Reading the interface of a minibinder for a KfrB domain protein

The starting design is a helical minibinder of 90 residues, modelled against a KfrB domain-containing protein from Gammaproteobacteria. Every structure here, and every verdict on whether binding rises, falls or holds, comes from computation rather than measurement.

Target sequence: MVEITKICVLNGSRQEDAIVNGQWQTQKVTKEFGLPKGIYRLDTAQVVKPADKAEYQGPIIHVSREHAFQKTDAGMVRHSLFTFKQKPEIGENAKIEYKMGKAILANRPPEQQAQAQAKGR

Starting binder sequence: SPDDLTPEEDKLAADIVWLAVQLGFMKDSGKATKEEIEEVEKELREAKAKPGVPDILRRFYRTTSIAAILEPINAKSPKNKEMVLKILFQ

Backbone model:
């Protein structure tokens, strides 16, 4: 039910924060996955339109059940996970291209993908 | 009974949803060849023929919004949305 709207990466950890009753509350703490230190506002993400021919480059900040959030040079973007055959992973420096609505992890080696997906890494 | 999907069940459900969404895009765009559409349709039939898929999909949908699944599909194509829904629930 609670939507994660902010990710804080500092001091070797990554915090998933939500607004609960008007106040920020940390919902989960994880390893930092190699992400740059900083505060990432997920609620400002521009929604990606898969029909547009576009390319997105940058680290994957958060992966929810339904979306992947990526920090690009132009700002935060939100991808539908249902356009990916292979899910992006938190911490991955991803190049995401869209072809006919299909999201492609263009900088992933094809022969090495997929084995960690079931473990949430 | 436990509603959690195993990693294998989750991947199968996610693959089926991905194929359904791709089919929706292909038919809406008009840019996909008949052969490309037929290949996706074949993959979808093979995936749905695996044992336990209706139950796997029902459990998957308890934790995944149908509106979120439809989000990438063109909102002005009710025929393609209906087709995707039939794939997901049949």
């Amino acid at each position: 039910m609670v939507e994660i709207t902010k990710i804080c990466v500092l001091n070797g950890s990554r915090q998933e924060d939500a607004i609960v009753n008007g106040q920020w509350q940390t919902q989960k703490v994880t390893k930092e996955f190699g992400l740059p230190k900083g505060i990432y506002r997920l609620d400002t993400a521009q929604v990606v339109k898969p029909a547009d021919k576009a390319e997105y480059q940058g680290p994957i900040i958060h992966v929810s059940r339904e979306h992947a959030f990526q920090k690009t040079d132009a700002g935060m973007v939100r991808h539908s996970l249902f356009t990916f055959k292979q899910k992006p992973e938190i911490g991955e420096n991803a190049k995401i291209e869209y072809k006919m609505g299909k999201a492609i992890l263009a900088n992933r080696p094809p022969e090495q993908q997929a084995q960690a997906q079931a473990k949430g890494r | 009974s436990p509603d959690d999907l195993t990693p294998e069940e989750d991947k199968l459900a996610a693959d089926i949803v991905w194929l359904a969404v791709q089919l929706g895009f292909m038919k809406d765009s008009g840019k996909a060849t008949k052969e490309e559409i037929e290949e996706v349709e074949k993959e979808l039939r093979e995936a749905k023929a695996k044992p336990g898929v209706p139950d796997i999909l029902r459990r998957f949908y308890r934790t995944t919004s149908i509106a979120a699944i439809l989000e990438p599909i063109n909102a002005k194509s009710p025929k393609n949305k209906e087709m995707v829904l039939k794939i997901l629930f049949q």

In binder helix 1, V17 meets the target's F82, W18 lies along its stretch from T83 to K85, Q22 touches K102, and F25 rests against P50, A51, M100 and G101. Binder F60, T64 and I69 also gather around target F82. Binder T63 and S65 hydrogen-bond through the backbone to target R65 and E66. From helix 4, E71 pairs with the target's H67 and R78, while P72 sits against S80 and T83.

All substitutions are in the binder. Each mutant is built on, and compared with, the best design so far, called the template.

1. Is the mutant with W to L at position 18 and P to T at position 72 a weaker or stronger partner for the target? Weaker, the prediction suggests. W18 hydrogen-bonds to the backbone of target T83 and touches T83, F84, K85 and K102, whereas the smaller leucine reaches only T83 and K85. T72 gains a hydrogen bond to target S80 but leaves T83. Reduced coverage may explain the decline, though either substitution could be responsible.

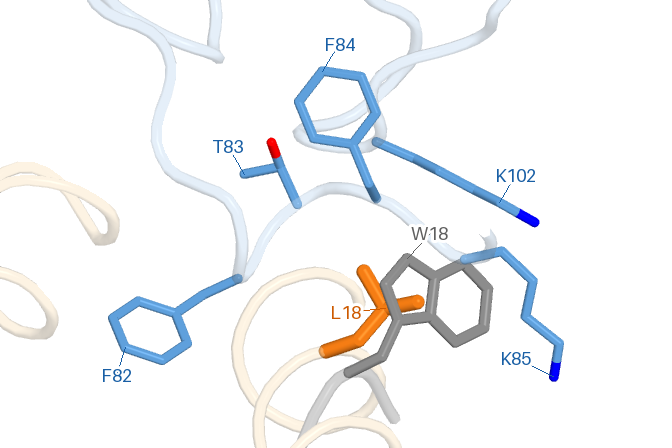
W to L at position 18 near target T83, F84, K85 and K102, with the old side chain gray, the new one orange and target residues blue. In every panel, a dashed line is a polar contact in that particular model; a bond that most other predictions lack is treated as absent in the text.

2. Would dropping the mutant with I to W at position 69 and P to M at position 72 mean missing a better binder? No, predicted binding falls sharply. Both positions are in helix 4, where I69 contacts target F82 and P72 contacts S80 and T83. Larger side chains may crowd this surface, but the mutant cannot be placed reliably, so its contacts are unknown.

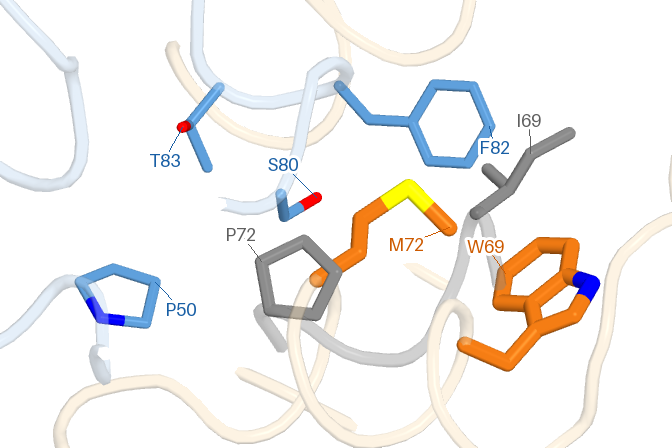
I to W at position 69 and P to M at position 72, with target P50, S80, F82 and T83.

3. Are D to W at position 15 and K to V at position 31 likely to harm binding? Yes, they are predicted to be harmful. D15, in helix 1, only grazes target K85, and tryptophan makes fuller contact. Loop position 31 just brushes target M100 with either residue. The contacts do not explain the loss, although removing a negative charge near K85 could contribute.

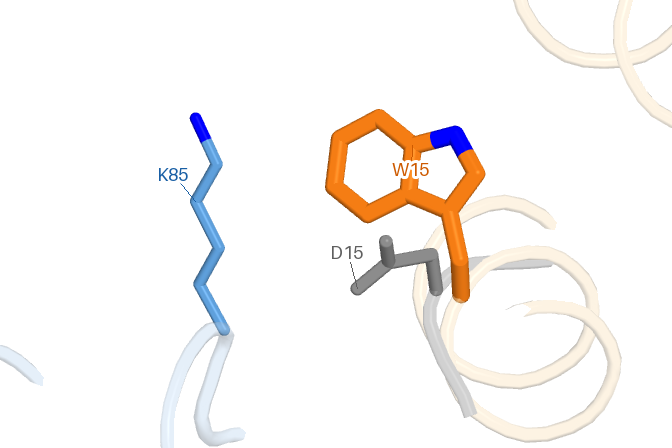
D to W at position 15, beside target K85.

4. Would the mutant with K to E at position 11 and Q to K at position 22 bind better or worse than the template? Far worse, by prediction. Both sit in helix 1, where K11 has no lasting target contact and Q22 touches target K102. A lysine facing another lysine might be unwelcome, but no dependable bound arrangement emerges to check that idea.

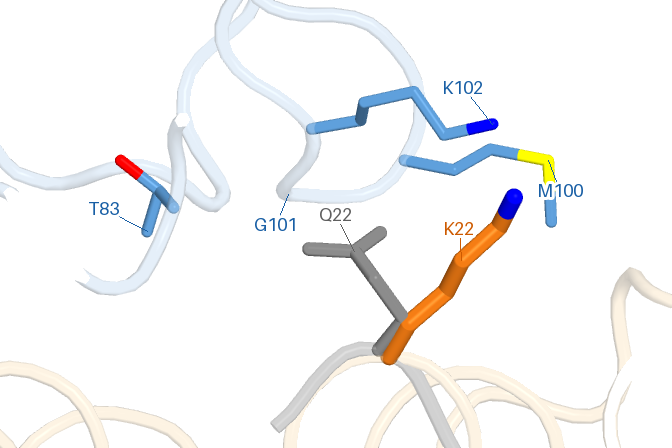
Q to K at position 22, laid onto the template's pose, with target T83, M100, G101 and K102.

5. Do A to N at position 32 and I to M at position 69 leave binding better or worse? Much worse in the model, which finds no convincing placement. Loop residue A32 only skims target M100, while I69 lies against F82. Both mutants that replace I69 fare badly, hinting that a compact, branched side chain suits that ring, though each carries a second substitution.

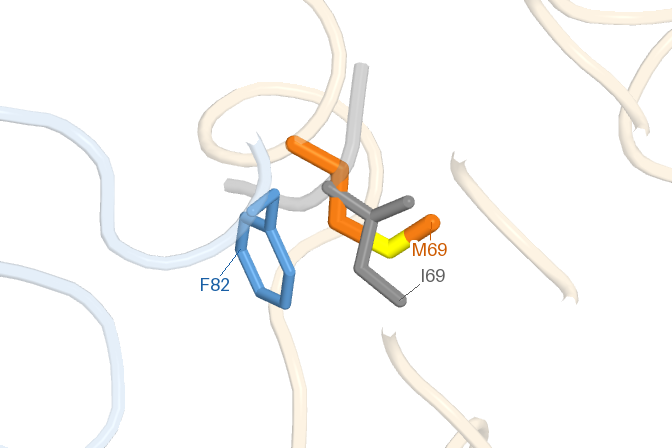
I to M at position 69, beside target F82.

6. Is the mutant with K to H at position 11 and Q to F at position 22 a weaker or stronger partner? Far weaker, the computation suggests, and its position on the target is uncertain. Phenylalanine is uncharged, so repulsion from target K102 cannot explain both replacements of Q22. The site may have little room, or the loss of K11, common to both mutants, may matter indirectly.

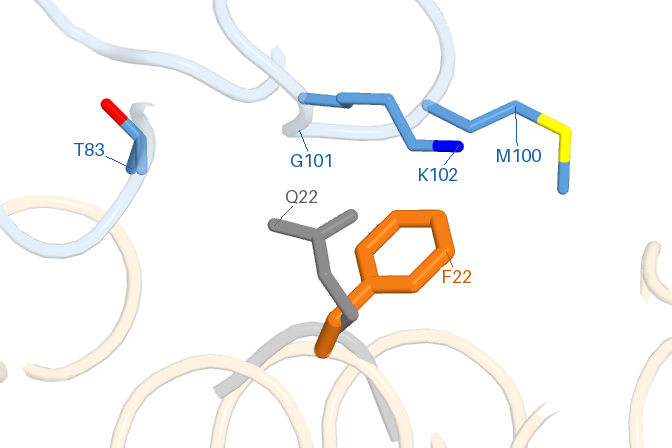
Q to F at position 22, laid onto the template's pose, with target T83, M100, G101 and K102.

7. Would setting aside F to A at position 25 with A to F at position 32 mean missing a better binder? No, expected binding drops steeply. F25 covers the largely nonpolar target patch of P50, A51, M100 and G101, which alanine is too small to span. A ring at position 32, near M100, evidently does not compensate and may do its own harm. The mutant has no trustworthy placement.

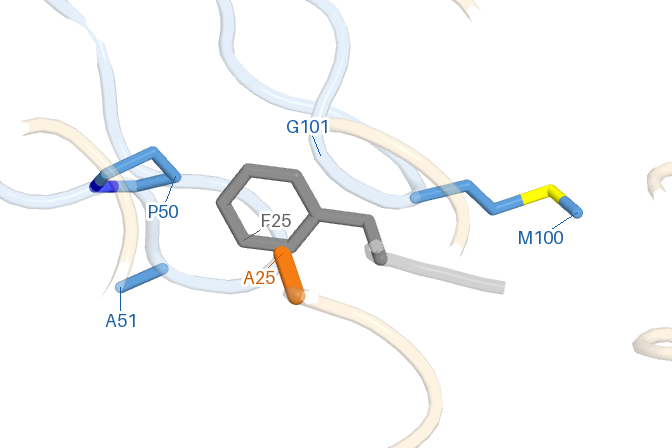
F to A at position 25, with target P50, A51, M100 and G101.

8. Are A to D at position 14 and T to I at position 63 likely to harm binding? No, they are predicted to help. A14, in helix 1, makes no steady contact, but aspartate forms a salt bridge with target K87. In helix 3, I63 still leans on target R65, without the backbone hydrogen bond seen for T63. The new charge pair is a plausible cause, though it is not tested alone. This mutant becomes the template.

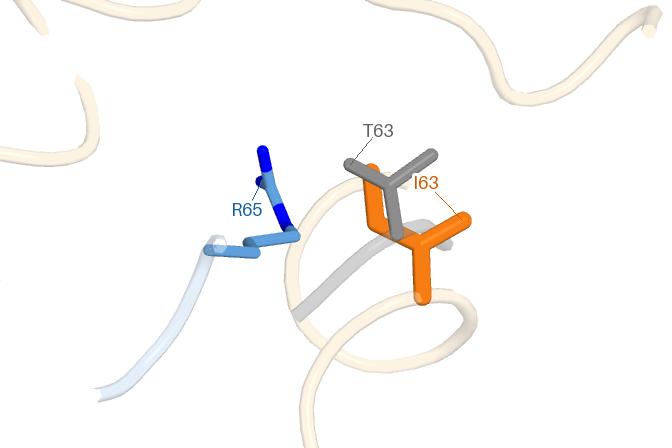
T to I at position 63, beside target R65.

9. Would the mutant with W to R at position 18 and A to F at position 75 bind better or worse than the template? Better, according to the model. R18 stays against target F84 and K85 but gives up T83, its backbone hydrogen bond, and K102. Position 75, in helix 4, has no steady contact before or after. Binder Q22 also leaves target K102, while F25 gains contact with P50. These shifts do not readily explain the improvement, but they suggest tryptophan's hydrogen bond is dispensable. Both substitutions are carried forward.

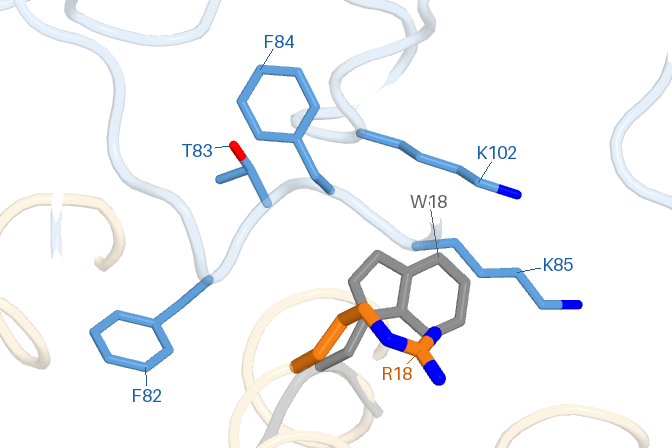
W to R at position 18, with target F82, T83, F84, K85 and K102.

10. Do L to R at position 5 and R to F at position 18 leave binding better or worse? Neither; predicted binding is about equal. F18 adds target T83 and K102 to the contacts R18 makes. Meanwhile, loop position 5, where leucine only grazes target R65, now puts a like charge beside it, and binder D10 loses its salt bridge to R65. A gain and a loss may cancel. The template stays.

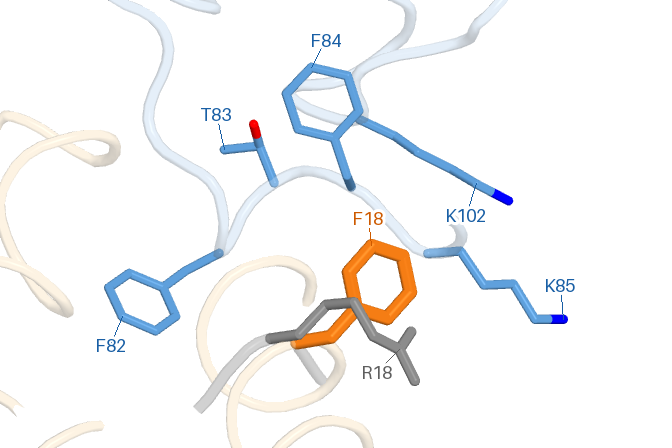
R to F at position 18, with target F82, T83, F84, K85 and K102.

11. Is the mutant with R to K at position 18 and F to I at position 60 a weaker or stronger partner? Much weaker by prediction, with no reliable bound arrangement. Lysine keeps the charge of R18 near target F84 and K85 but lacks its flat tip. Isoleucine removes the helix 3 ring that meets target F82. Losing that aromatic contact is a reasonable suspect, but the two effects cannot be separated.

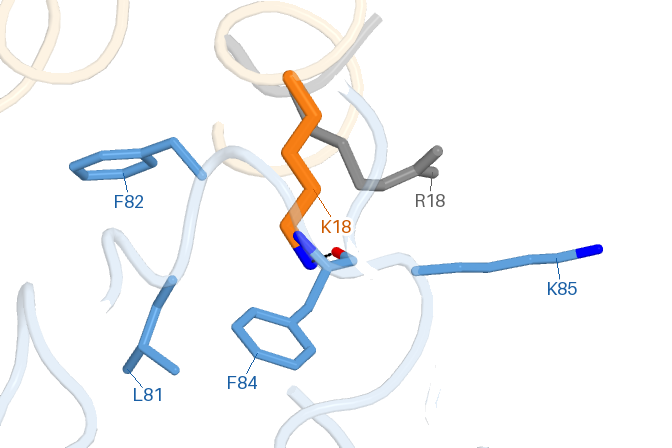
R to K at position 18, with target L81, F82, F84 and K85.

12. Would dropping L to P at position 5 with S to N at position 65 mean missing a better binder? No, modelled binding is about the same. Proline gives up only a faint contact with target R65. In its loop, N65 keeps the contact and backbone hydrogen bond that S65 makes with target E66, as might be expected when the bond needs no particular side chain. The template is unchanged.

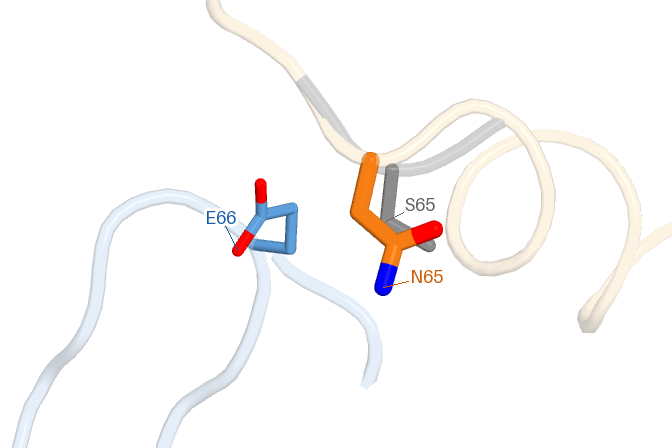
S to N at position 65, beside target E66.

13. Are K to Y at position 31 and T to M at position 64 likely to harm binding? Yes, the predicted harm is large. Y31 merely brushes target K53 and M100. In the template, loop residue T64 hydrogen-bonds to target R65 and touches E66 and F82. Methionine touches these residues but loses the bond, and binder S65 loses its close packing with E66. This suggests the loop prefers a small polar residue, although Y31 may share the blame.

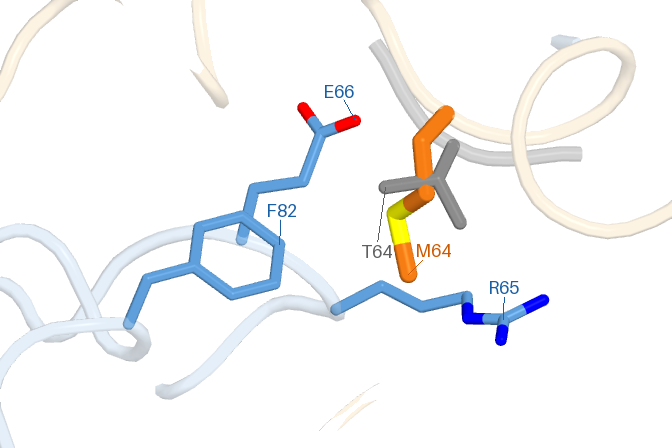
T to M at position 64, with target R65, E66 and F82.

14. Would the mutant with V to I at position 21 and K to L at position 76 bind better or worse than the template? Better, the prediction indicates. Position 21, in helix 1, only skims target F82 and T83 with either residue, and loop position 76 makes no steady contact. Elsewhere, binder R18 now reaches target F82 and T83, and M26 meets M100. The benefit may be indirect, through a subtly different seating of helix 1. This mutant becomes the template.

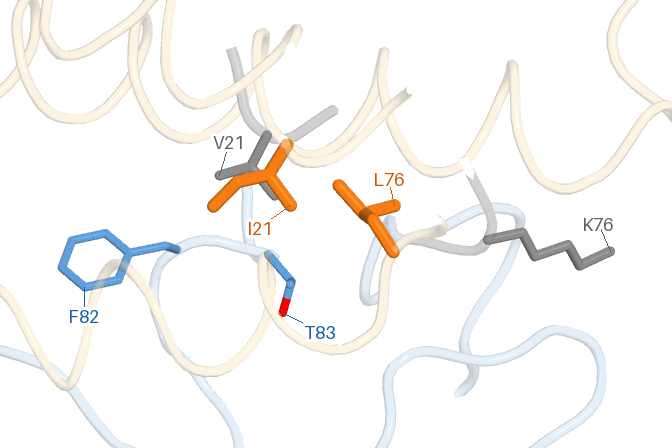
V to I at position 21 and K to L at position 76, with target F82 and T83.

15. Do R to Q at position 18 and F to S at position 25 leave binding better or worse? Worse, as computed. R18 runs along the target from F82 to K85, but glutamine keeps only F82. Serine keeps target G101 and lets go of P50 and M100. Binder E43 gains a salt bridge to target K85, which apparently cannot offset the thinner coverage by helix 1.

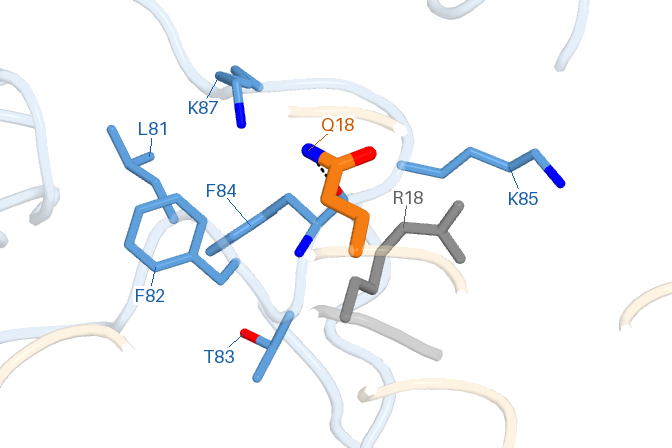
R to Q at position 18, with target L81, F82, T83, F84, K85 and K87.

16. Is the mutant with A to Q at position 32 and E to H at position 71 a weaker or stronger partner? Weaker, the model suggests. Position 32 touches target M100 with either residue. H71 keeps contact with target V47, adds S80 and hydrogen-bonds to the backbone of V48, but it forfeits glutamate's hydrogen bond to H67 and salt bridge to R78. Those lost pairings are the likelier cause, though not an isolated one.

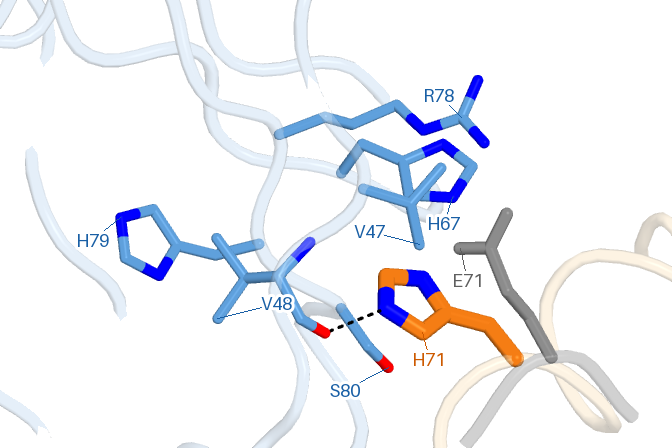
E to H at position 71, with target V47, V48, H67, R78 and S80.

The best design overall is mutant 14, predicted to bind far better than the start and with a confidently modelled interface. It carries D14, R18, I21, I63, F75 and L76.

Final binder sequence: SPDDLTPEEDKLADDIVRLAIQLGFMKDSGKATKEEIEEVEKELREAKAKPGVPDILRRFYRITSIAAILEPINFLSPKNKEMVLKILFQ

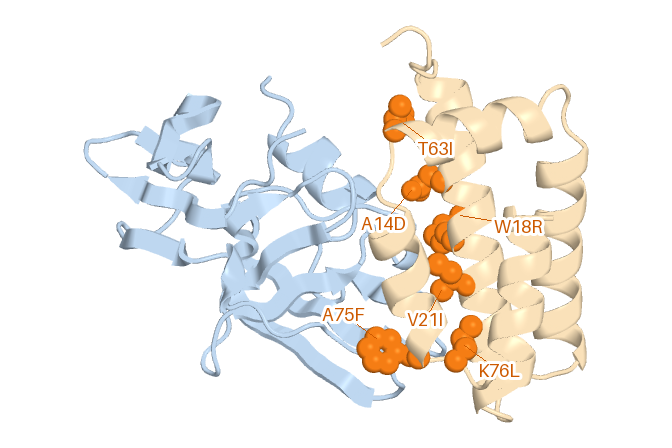
The final complex, with the target pale blue, the binder pale orange and side chains that differ from the start as orange spheres.

Because substitutions come in pairs, lessons about single positions remain inferences. The predictions favor a nonpolar cluster of binder V17, F60 and I69 around target F82, and a ring at position 25 over target P50, M100 and G101. At position 18 they favor a large side chain with a flat group, such as arginine or phenylalanine, along target F84 and K85. In the final model, binder F75 also settles against target V47, K49 and P50, and K31 pairs with D52.

Around this core, the predictions favor acidic residues facing the target's basic ones: D10 with R65, D14 with K87 and E71 with R78. Small, polar T64 appears to suit target R65 and E66, while binder positions 5 and 65 seem more forgiving. They argue against shrinking binder position 25, replacing F60 or I69, enlarging A32 or T64, changing K11 and Q22 together, and giving up the charge of E71.